The surface this nanobody covered on its target, a TAR DNA-binding protein 43 N-terminal domain-containing protein from Meloidogyne, ran from the N-terminal tail across a set of strands to a short helix.

Target: MSEQRFVKVREDGEIVAVPLSPTGELSLHMLKIAFPRAYGLKYTDQIVPTRPNPSKYLVYFDGKEFFSDPIAGWNGIFEVMCTPPPPSPPRRPMSGILS

Starting nanobody: QVQLQESGGGLVQAGGSLRLSCAASGRSFRNLLMGWYRQAPGKERELVATIFARGPTYYADSVRGRFTIARDNAKNTVYLQMNSLNPEDTAVYYCNAFILFDDSDDSRQYWGQGTQVTVSS

Modelled complex:
């Protein structure tokens, strides 16, 4: 049986596996199931993972559905690019205690 | 090591229902992506449904609204409820699991042996 391929995707330190299509692309639809606010994908400088300002490489997106196989392949850890979450509703009682 | 055991396949009339089960042994569901794939004769294997460790589910367009994937983390088992079956759903159905180990570049993929689903008209 052929091997299913997947990509490891990180958001805020958490890593989630996302399956690739049979032709080796990642669908935006599938990515959004795992990360509802996703709009893009990038990978970082592989020299030092803790580097504070890593080089970034955008994964090509065809403008419709698919992220294409990056030059270095899908074997690393990719960072998802997400819109910000909606703001929380305001709460009052605890803010007066901080200071 | 993880082993996957499918069950619930068989012969059913068009319009009928089946429920597939896939039990995973030897590993908890933490960092476990599970899914169902199918392969009809002469066709490439296709993803049918998947459930992410965090709970979200995906369905192929051909089964959306008719199939439901669910997970019982206490039993390390995923289920595929298949309703309104038609002859084009005839295939061998395979369970698949991906395990992502914490803080490791190690990942493992496991397949079940497959269970035949045959839908007669």
């Amino acid at each position: 049986m052929s091997e299913q391929r997947f990509v490891k995707v990180r958001e805020d330190g958490e890593i989630v596996a996302v399956p690739l299509s049979p032709t080796g692309e990642l669908s935006l639809h599938m990515l959004k199931i795992a990360f509802p606010r996703a709009y893009g994908l990038k990978y970082t400088d592989q020299i030092v993972p803790t580097r504070p300002n890593p080089s970034k490489y955008l994964v090509y997106f065809d403008g419709k559905e698919f992220f294409s196989d990056p030059i270095a392949g899908w074997n690393g850890i990719f960072e998802v690019m997400c819109t910000p979450p909606p703001p929380s509703p305001p709460r009052r009682p605890m803010s007066g205690i901080l200071s | 090591q993880v082993q996957l055991q499918e069950s619930g396949g068989g012969l059913v009339q068009a319009g009928g229902s089946l429920r597939l089960s896939c039990a995973a042994s030897g590993r908890s569901f933490r960092n476990l992506l599970m899914g169902w794939y199918r392969q009809a004769p002469g066709k490439e294997r296709e993803l049918v449904a998947t459930i992410f460790a965090r709970g979200p589910t995906y369905y192929a367009d051909s089964v959306r609204g008719r199939f439901t994937i669910a997970r019982d983390n206490a039993k390390n088992t995923v289920y595929l409820q298949m309703n309104s079956l038609n002859p084009e759903d005839t295939a061998v159905y395979y369970c698949n699991a991906f395990i992502l180990f914490d803080d490791s570049d190690d990942s493992r993929q496991y397949w079940g042996q497959g269970t035949q689903v045959t839908v007669s008209s």

All structures and binding changes here were predicted computationally, with nothing measured at the bench. Numbering is sequential along each chain rather than by an antibody scheme, and residues belong to the nanobody unless marked as the target's. Each mutant was compared with the parent sequence, meaning the best design up to that point.

## Mutant 1: position 33 and CDR3

Leu33Glu/Phe98Gly scored far below the parent sequence. Leu33 in CDR1 had rested on target Ala17 and Pro19, and Phe98 in CDR3 on target Phe6. The mutant had no reliable pose. Placing a charge against nonpolar strand residues or removing an aromatic ring could each explain the loss.

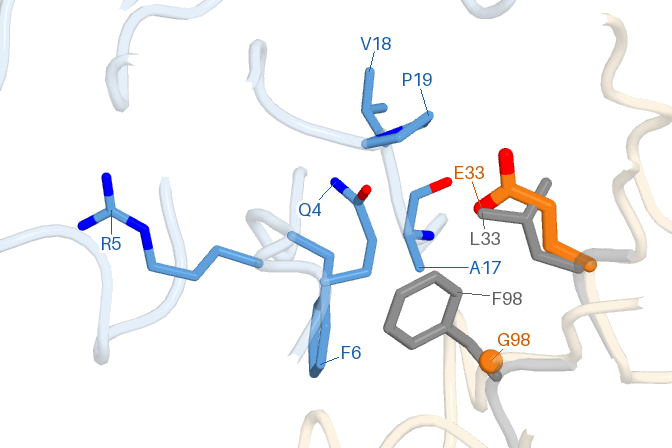
Leu33Glu/Phe98Gly is overlaid on the parent's pose near target Phe6, Ala17 and Pro19, with old side chains gray, new ones orange and target residues blue. In every panel, a dashed line is a polar contact in that particular model; the text goes by what most predictions agree on, which may be fewer bonds.

## Mutant 2: positions 56 and 98

Pro56Leu/Phe98Asp gave a large predicted loss, again without a dependable pose. Pro56 in CDR2 had leaned on target Ile33 in the helix. Aspartate seems a poor partner for target Phe6, although the proline's removal may also have contributed.

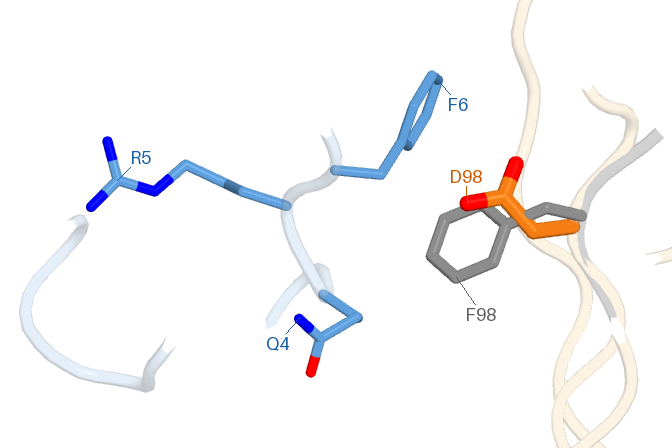
Phe98Asp is overlaid on the parent's pose beside target Gln4, Arg5 and Phe6.

## Mutant 3: positions 52 and 109

Phe52Val/Gln109Lys was predicted to be severely damaging, and its placement was uncertain. Phe52 in CDR2 had bridged target Val18 and Pro19 on the strand and target Met30, Ile33 and Ala34 on the helix, a span probably too wide for valine. Gln109 in CDR3 had hydrogen-bonded to target Glu3 and the target Gln4 backbone, so both mutations replaced well-connected residues.

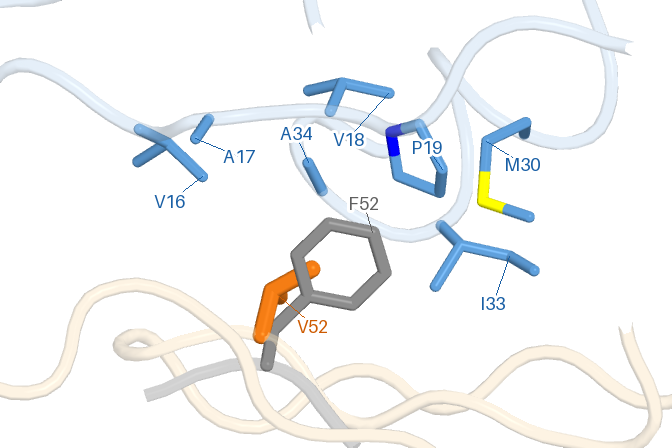
Phe52Val is shown among target Val18, Pro19, Met30, Ile33 and Ala34.

## Mutant 4: positions 33 and 98

With Leu33Ala/Phe98Lys, the modelled interface deteriorated sharply and no convincing pose emerged. Alanine offers less surface to target Ala17 and Pro19, and lysine lacks a flat ring to lay against target Phe6. Every replacement of Phe98 had accompanied a large loss, though always alongside another mutation.

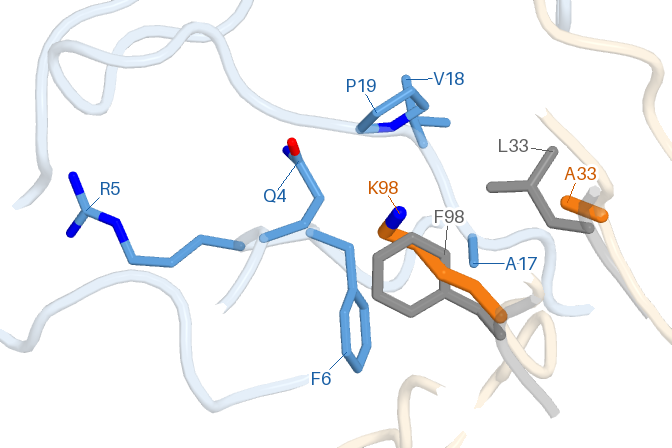
Phe98Lys and Leu33Ala are overlaid on the parent's pose near target Phe6, Ala17 and Pro19.

## Mutant 5: positions 52 and 107

Phe52Gln/Ser107Asp scored far below the parent sequence and could not be placed confidently. Ser107 in CDR3 had only grazed target Lys8. The likelier cause was therefore the polar glutamine, facing the hydrophobic patch that Phe52 had covered.

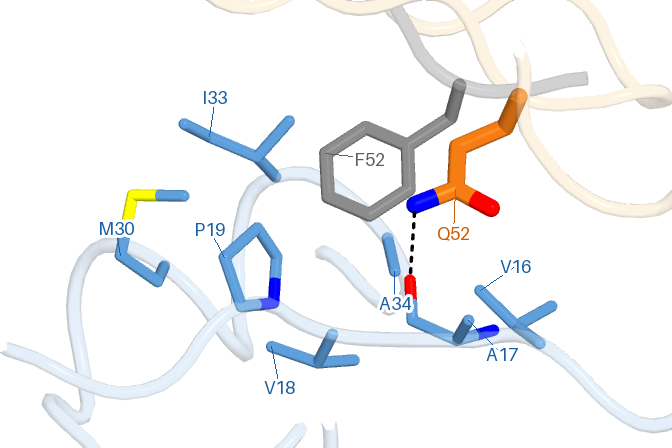
Phe52Gln is shown with target Val18, Pro19, Met30, Ile33 and Ala34.

## Mutant 6: position 33

Leu33Thr produced a large predicted gain and became the parent sequence. Threonine gave up leucine's contact with target Pro19, kept that with target Ala17, and added a hydrogen bond to the target Ala17 backbone. Leu100 in CDR3 also settled against target Ile15. A compact side chain with both a methyl and a hydroxyl apparently suited a strand offering nonpolar surface beside an available backbone group.

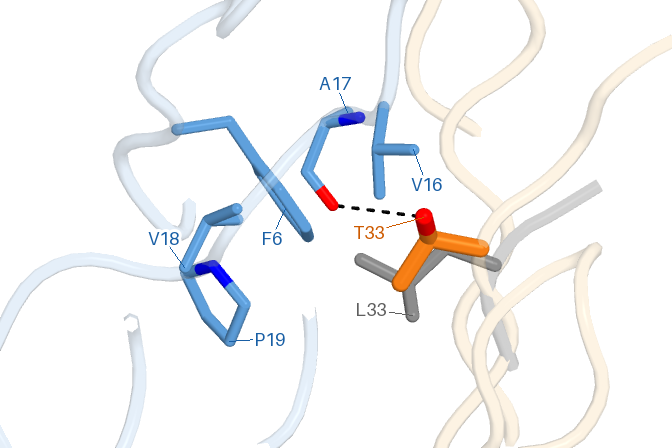
Leu33Thr is shown beside target Phe6, Ala17 and Pro19.

## Mutant 7: positions 100 and 107

Leu100Ser/Ser107Lys was predicted to be damaging. Ser100 still touched target Ile15, Val16 and Ala17 but lost leucine's contact with target Lys8. Ser107 had by now been hydrogen-bonding to target Lys8, whereas Lys107 reached the backbone of target Phe6 and Trp74. Framework Tyr37 lost its hydrogen bond to target Gln4. New contacts from Phe98 and Phe101 did not compensate, perhaps because serine covered the strand less fully.

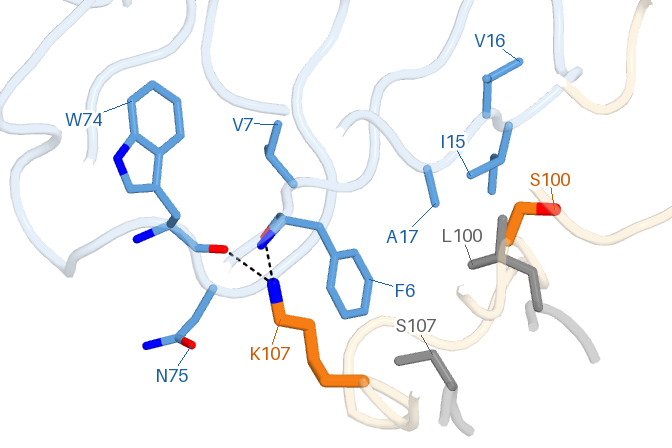
Leu100Ser/Ser107Lys is shown with target Phe6, Ile15, Val16, Ala17 and Trp74.

## Mutant 8: positions 56 and 105

Pro56Gly/Asp105Tyr scored above the parent sequence, and both mutations were carried forward. Asp105 in CDR3 had been only just touching target Lys8, while tyrosine reached target Ile77. Gly56 kept little of proline's contact with target Ile33, but nearby Arg54 gained packing against target Phe35, possibly through a more flexible CDR2. The improvement came despite Gln109 losing its hydrogen bond to target Glu3.

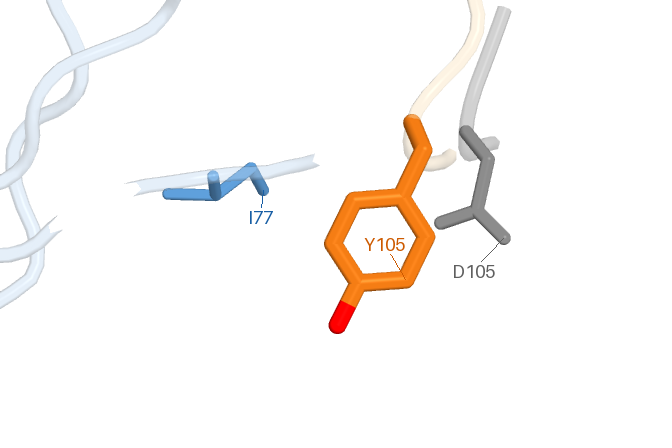
Asp105Tyr is shown beside target Ile77.

## Mutant 9: positions 57 and 105

Thr57Ile/Tyr105Asp was predicted to be tolerated, scoring about level with the parent sequence, which was retained. Either residue at position 57 in CDR2 merely brushed target Ile33. Restoring aspartate traded the target Ile77 contact for a marginal one with target Lys8. Unless isoleucine offset a loss, Tyr105 had contributed little to the preceding gain.

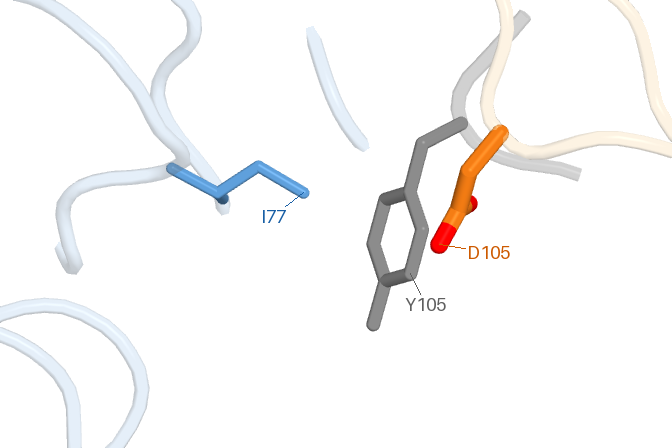
Tyr105Asp is shown near target Ile77.

## Mutant 10: positions 32 and 53

Leu32Ser/Ala53Ser was predicted to be advantageous and became the parent sequence. Position 32 in CDR1 had no persistent target contact before or after, and Ser53 in CDR2 only skimmed target Val16, so direct contacts did not explain the gain. The loops may have settled differently: Thr33 gained contact with target Phe6, Leu100 with target Val16 and Ser104 with target Ile15, while Asn31 lost a hydrogen bond to the target Ile15 backbone.

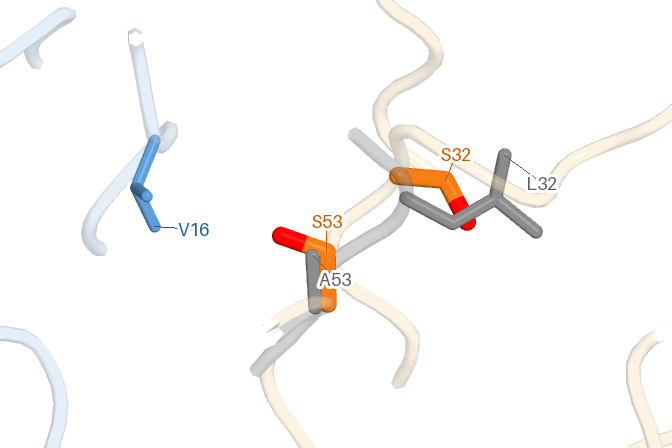
Ala53Ser and Leu32Ser are shown with target Val16.

## Mutant 11: positions 33 and 105

Thr33Tyr/Tyr105Trp brought a large predicted loss. Tyr33 lay against target Phe6 and Pro19, without threonine's packing and backbone hydrogen bond at target Ala17. Tyr105 had been hydrogen-bonding to target Gln46, whereas tryptophan simply packed on target Gln46, Gly76 and Ile77. Phe98, Leu100 and Ser104 all lost strand contacts, suggesting that the added bulk displaced CDR3.

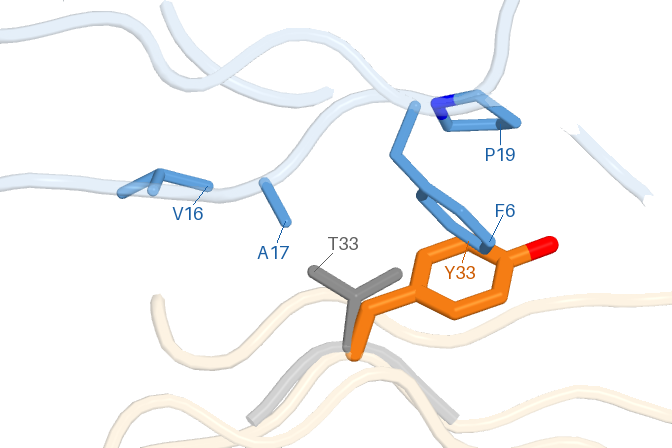
Thr33Tyr is shown with target Phe6, Ala17 and Pro19.

## Mutant 12: positions 58 and 100

The modelled interface deteriorated severely with Tyr58Leu/Leu100Arg, leaving no trustworthy pose. Tyr58 in CDR2 had covered target His29, Met30 and Ile33, and Leu100 had lain on target Lys8, Ile15 and Val16. Leucine may have covered the helix less well, while arginine would bring positive charge near the target's lysine.

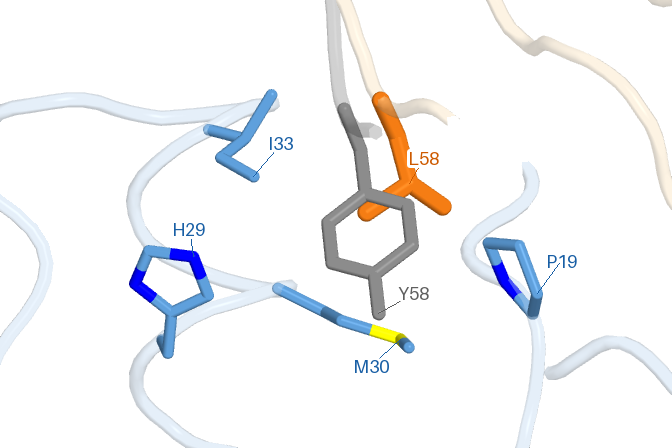
Tyr58Leu is shown against target His29, Met30 and Ile33.

## Mutant 13: positions 31 and 58

Asn31Ser/Tyr58Ile scored below the parent sequence. Position 31 in CDR1 stayed barely in reach of target Ile15, and Ile58 touched the same helix residues as tyrosine, but Leu100 lost target Val16. These small differences left the drop partly unexplained. A broad ring may fit the helix better than a branched chain, which would also agree with the Tyr58Leu result.

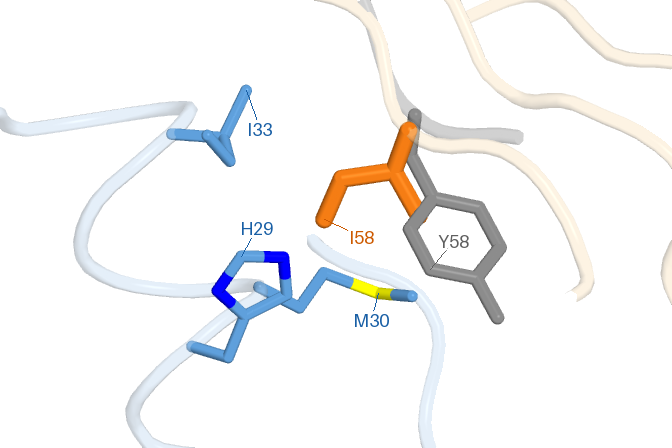
Tyr58Ile is shown against target His29, Met30 and Ile33.

## Mutant 14: positions 52 and 54

Phe52Trp/Arg54Lys was predicted to be highly damaging. Tryptophan added a hydrogen bond to the target Ala17 backbone but lost target Pro19 and Ala34. Arg54 had formed salt bridges with target Glu11 and Glu14 and packed on target Val16 and Phe35; of these, lysine kept only target Glu14. Asn31 regained its backbone hydrogen bond, while Tyr37 lost its bond to target Gln4. Both substitutions conserved the general chemistry, so shape and reach probably mattered.

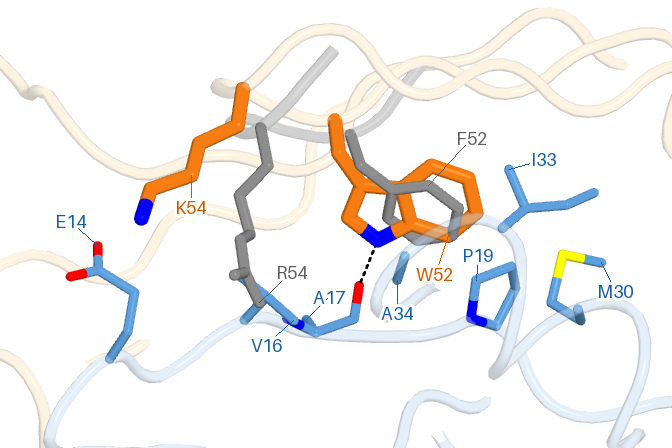
Phe52Trp/Arg54Lys is shown with target Glu14, Val16, Ala17, Pro19, Met30, Ile33 and Ala34.

## Mutant 15: positions 33 and 105

Thr33Phe/Tyr105Leu scored far below the parent sequence. Like tyrosine, Phe33 touched target Phe6 and Pro19 and gave up both interactions with target Ala17. Leu105 exchanged the hydrogen bond to target Gln46 for packing on target Ile77. Since position 105 had earlier tolerated aspartate, the ring at position 33 was the more plausible cause.

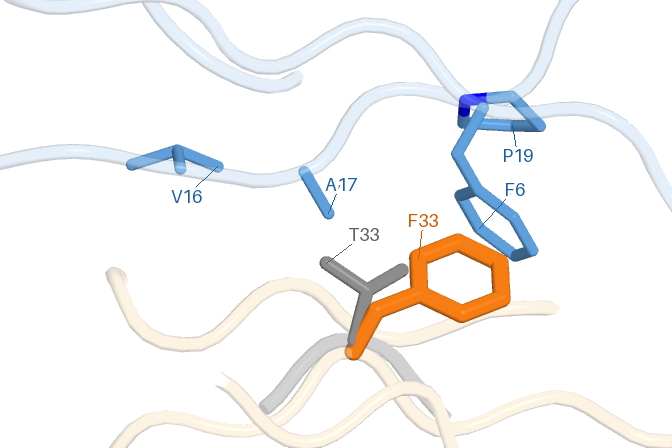
Thr33Phe is shown with target Phe6, Ala17 and Pro19.

## Mutant 16: positions 31 and 56

Asn31Gly/Gly56Asn left the modelled interface about as good as before, and the parent sequence was kept. Gly31 lost the faint contact with target Ile15, while Asn56 packed on target Ile33 and hydrogen-bonded to its backbone. That addition may have been offset by Phe98 losing target Lys8 and Leu100 losing target Val16.

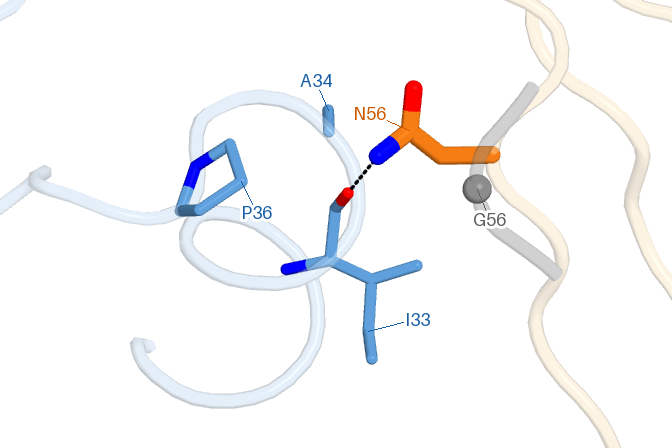
Gly56Asn is shown beside target Ile33, Ala34 and Pro36.

## The resulting design

The best design overall was mutant 10, carrying Leu32Ser/Leu33Thr/Ala53Ser/Pro56Gly/Asp105Tyr. It scored far above the starting nanobody, with a confidently predicted interface.

Final nanobody: QVQLQESGGGLVQAGGSLRLSCAASGRSFRNSTMGWYRQAPGKERELVATIFSRGGTYYADSVRGRFTIARDNAKNTVYLQMNSLNPEDTAVYYCNAFILFDDSYDSRQYWGQGTQVTVSS

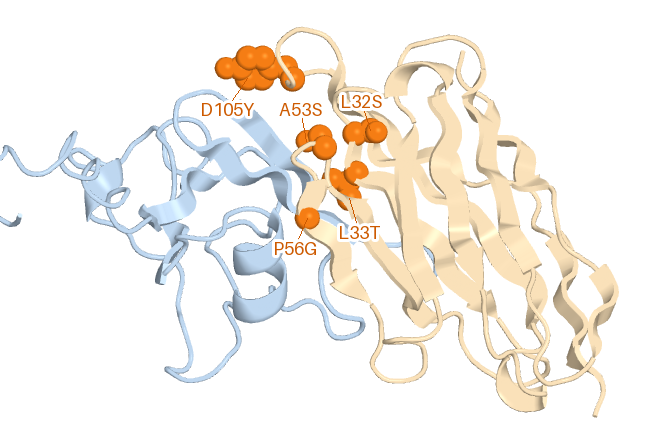
The final complex shows the target in pale blue, the nanobody in pale orange and the side chains that differ from the start as orange spheres.

## What the predictions favored

The clearest preference was for a small hydrogen-bonding residue, Thr33, against the target Ala17 backbone. The other preferences were inferred from paired mutations. They favored Phe52 between the target's strand and helix, Tyr58 over the helix, Phe98 against target Phe6, and Leu100 along target Ile15 and Val16. Around this hydrophobic core, Arg54 paired with target Glu11 and Glu14, Ser104 and Ser107 hydrogen-bonded to target Lys8, and Tyr37 and Gln109 held the target's N-terminal tail.

The predictions argued against aromatic bulk at position 33, smaller, polar or larger replacements for Phe52, branched aliphatic residues at 58, and polar or charged residues at 98 and 100. Positions 31, 56, 57 and 105 looked more forgiving, and additional contacts at this rim did not reliably improve the modelled interface.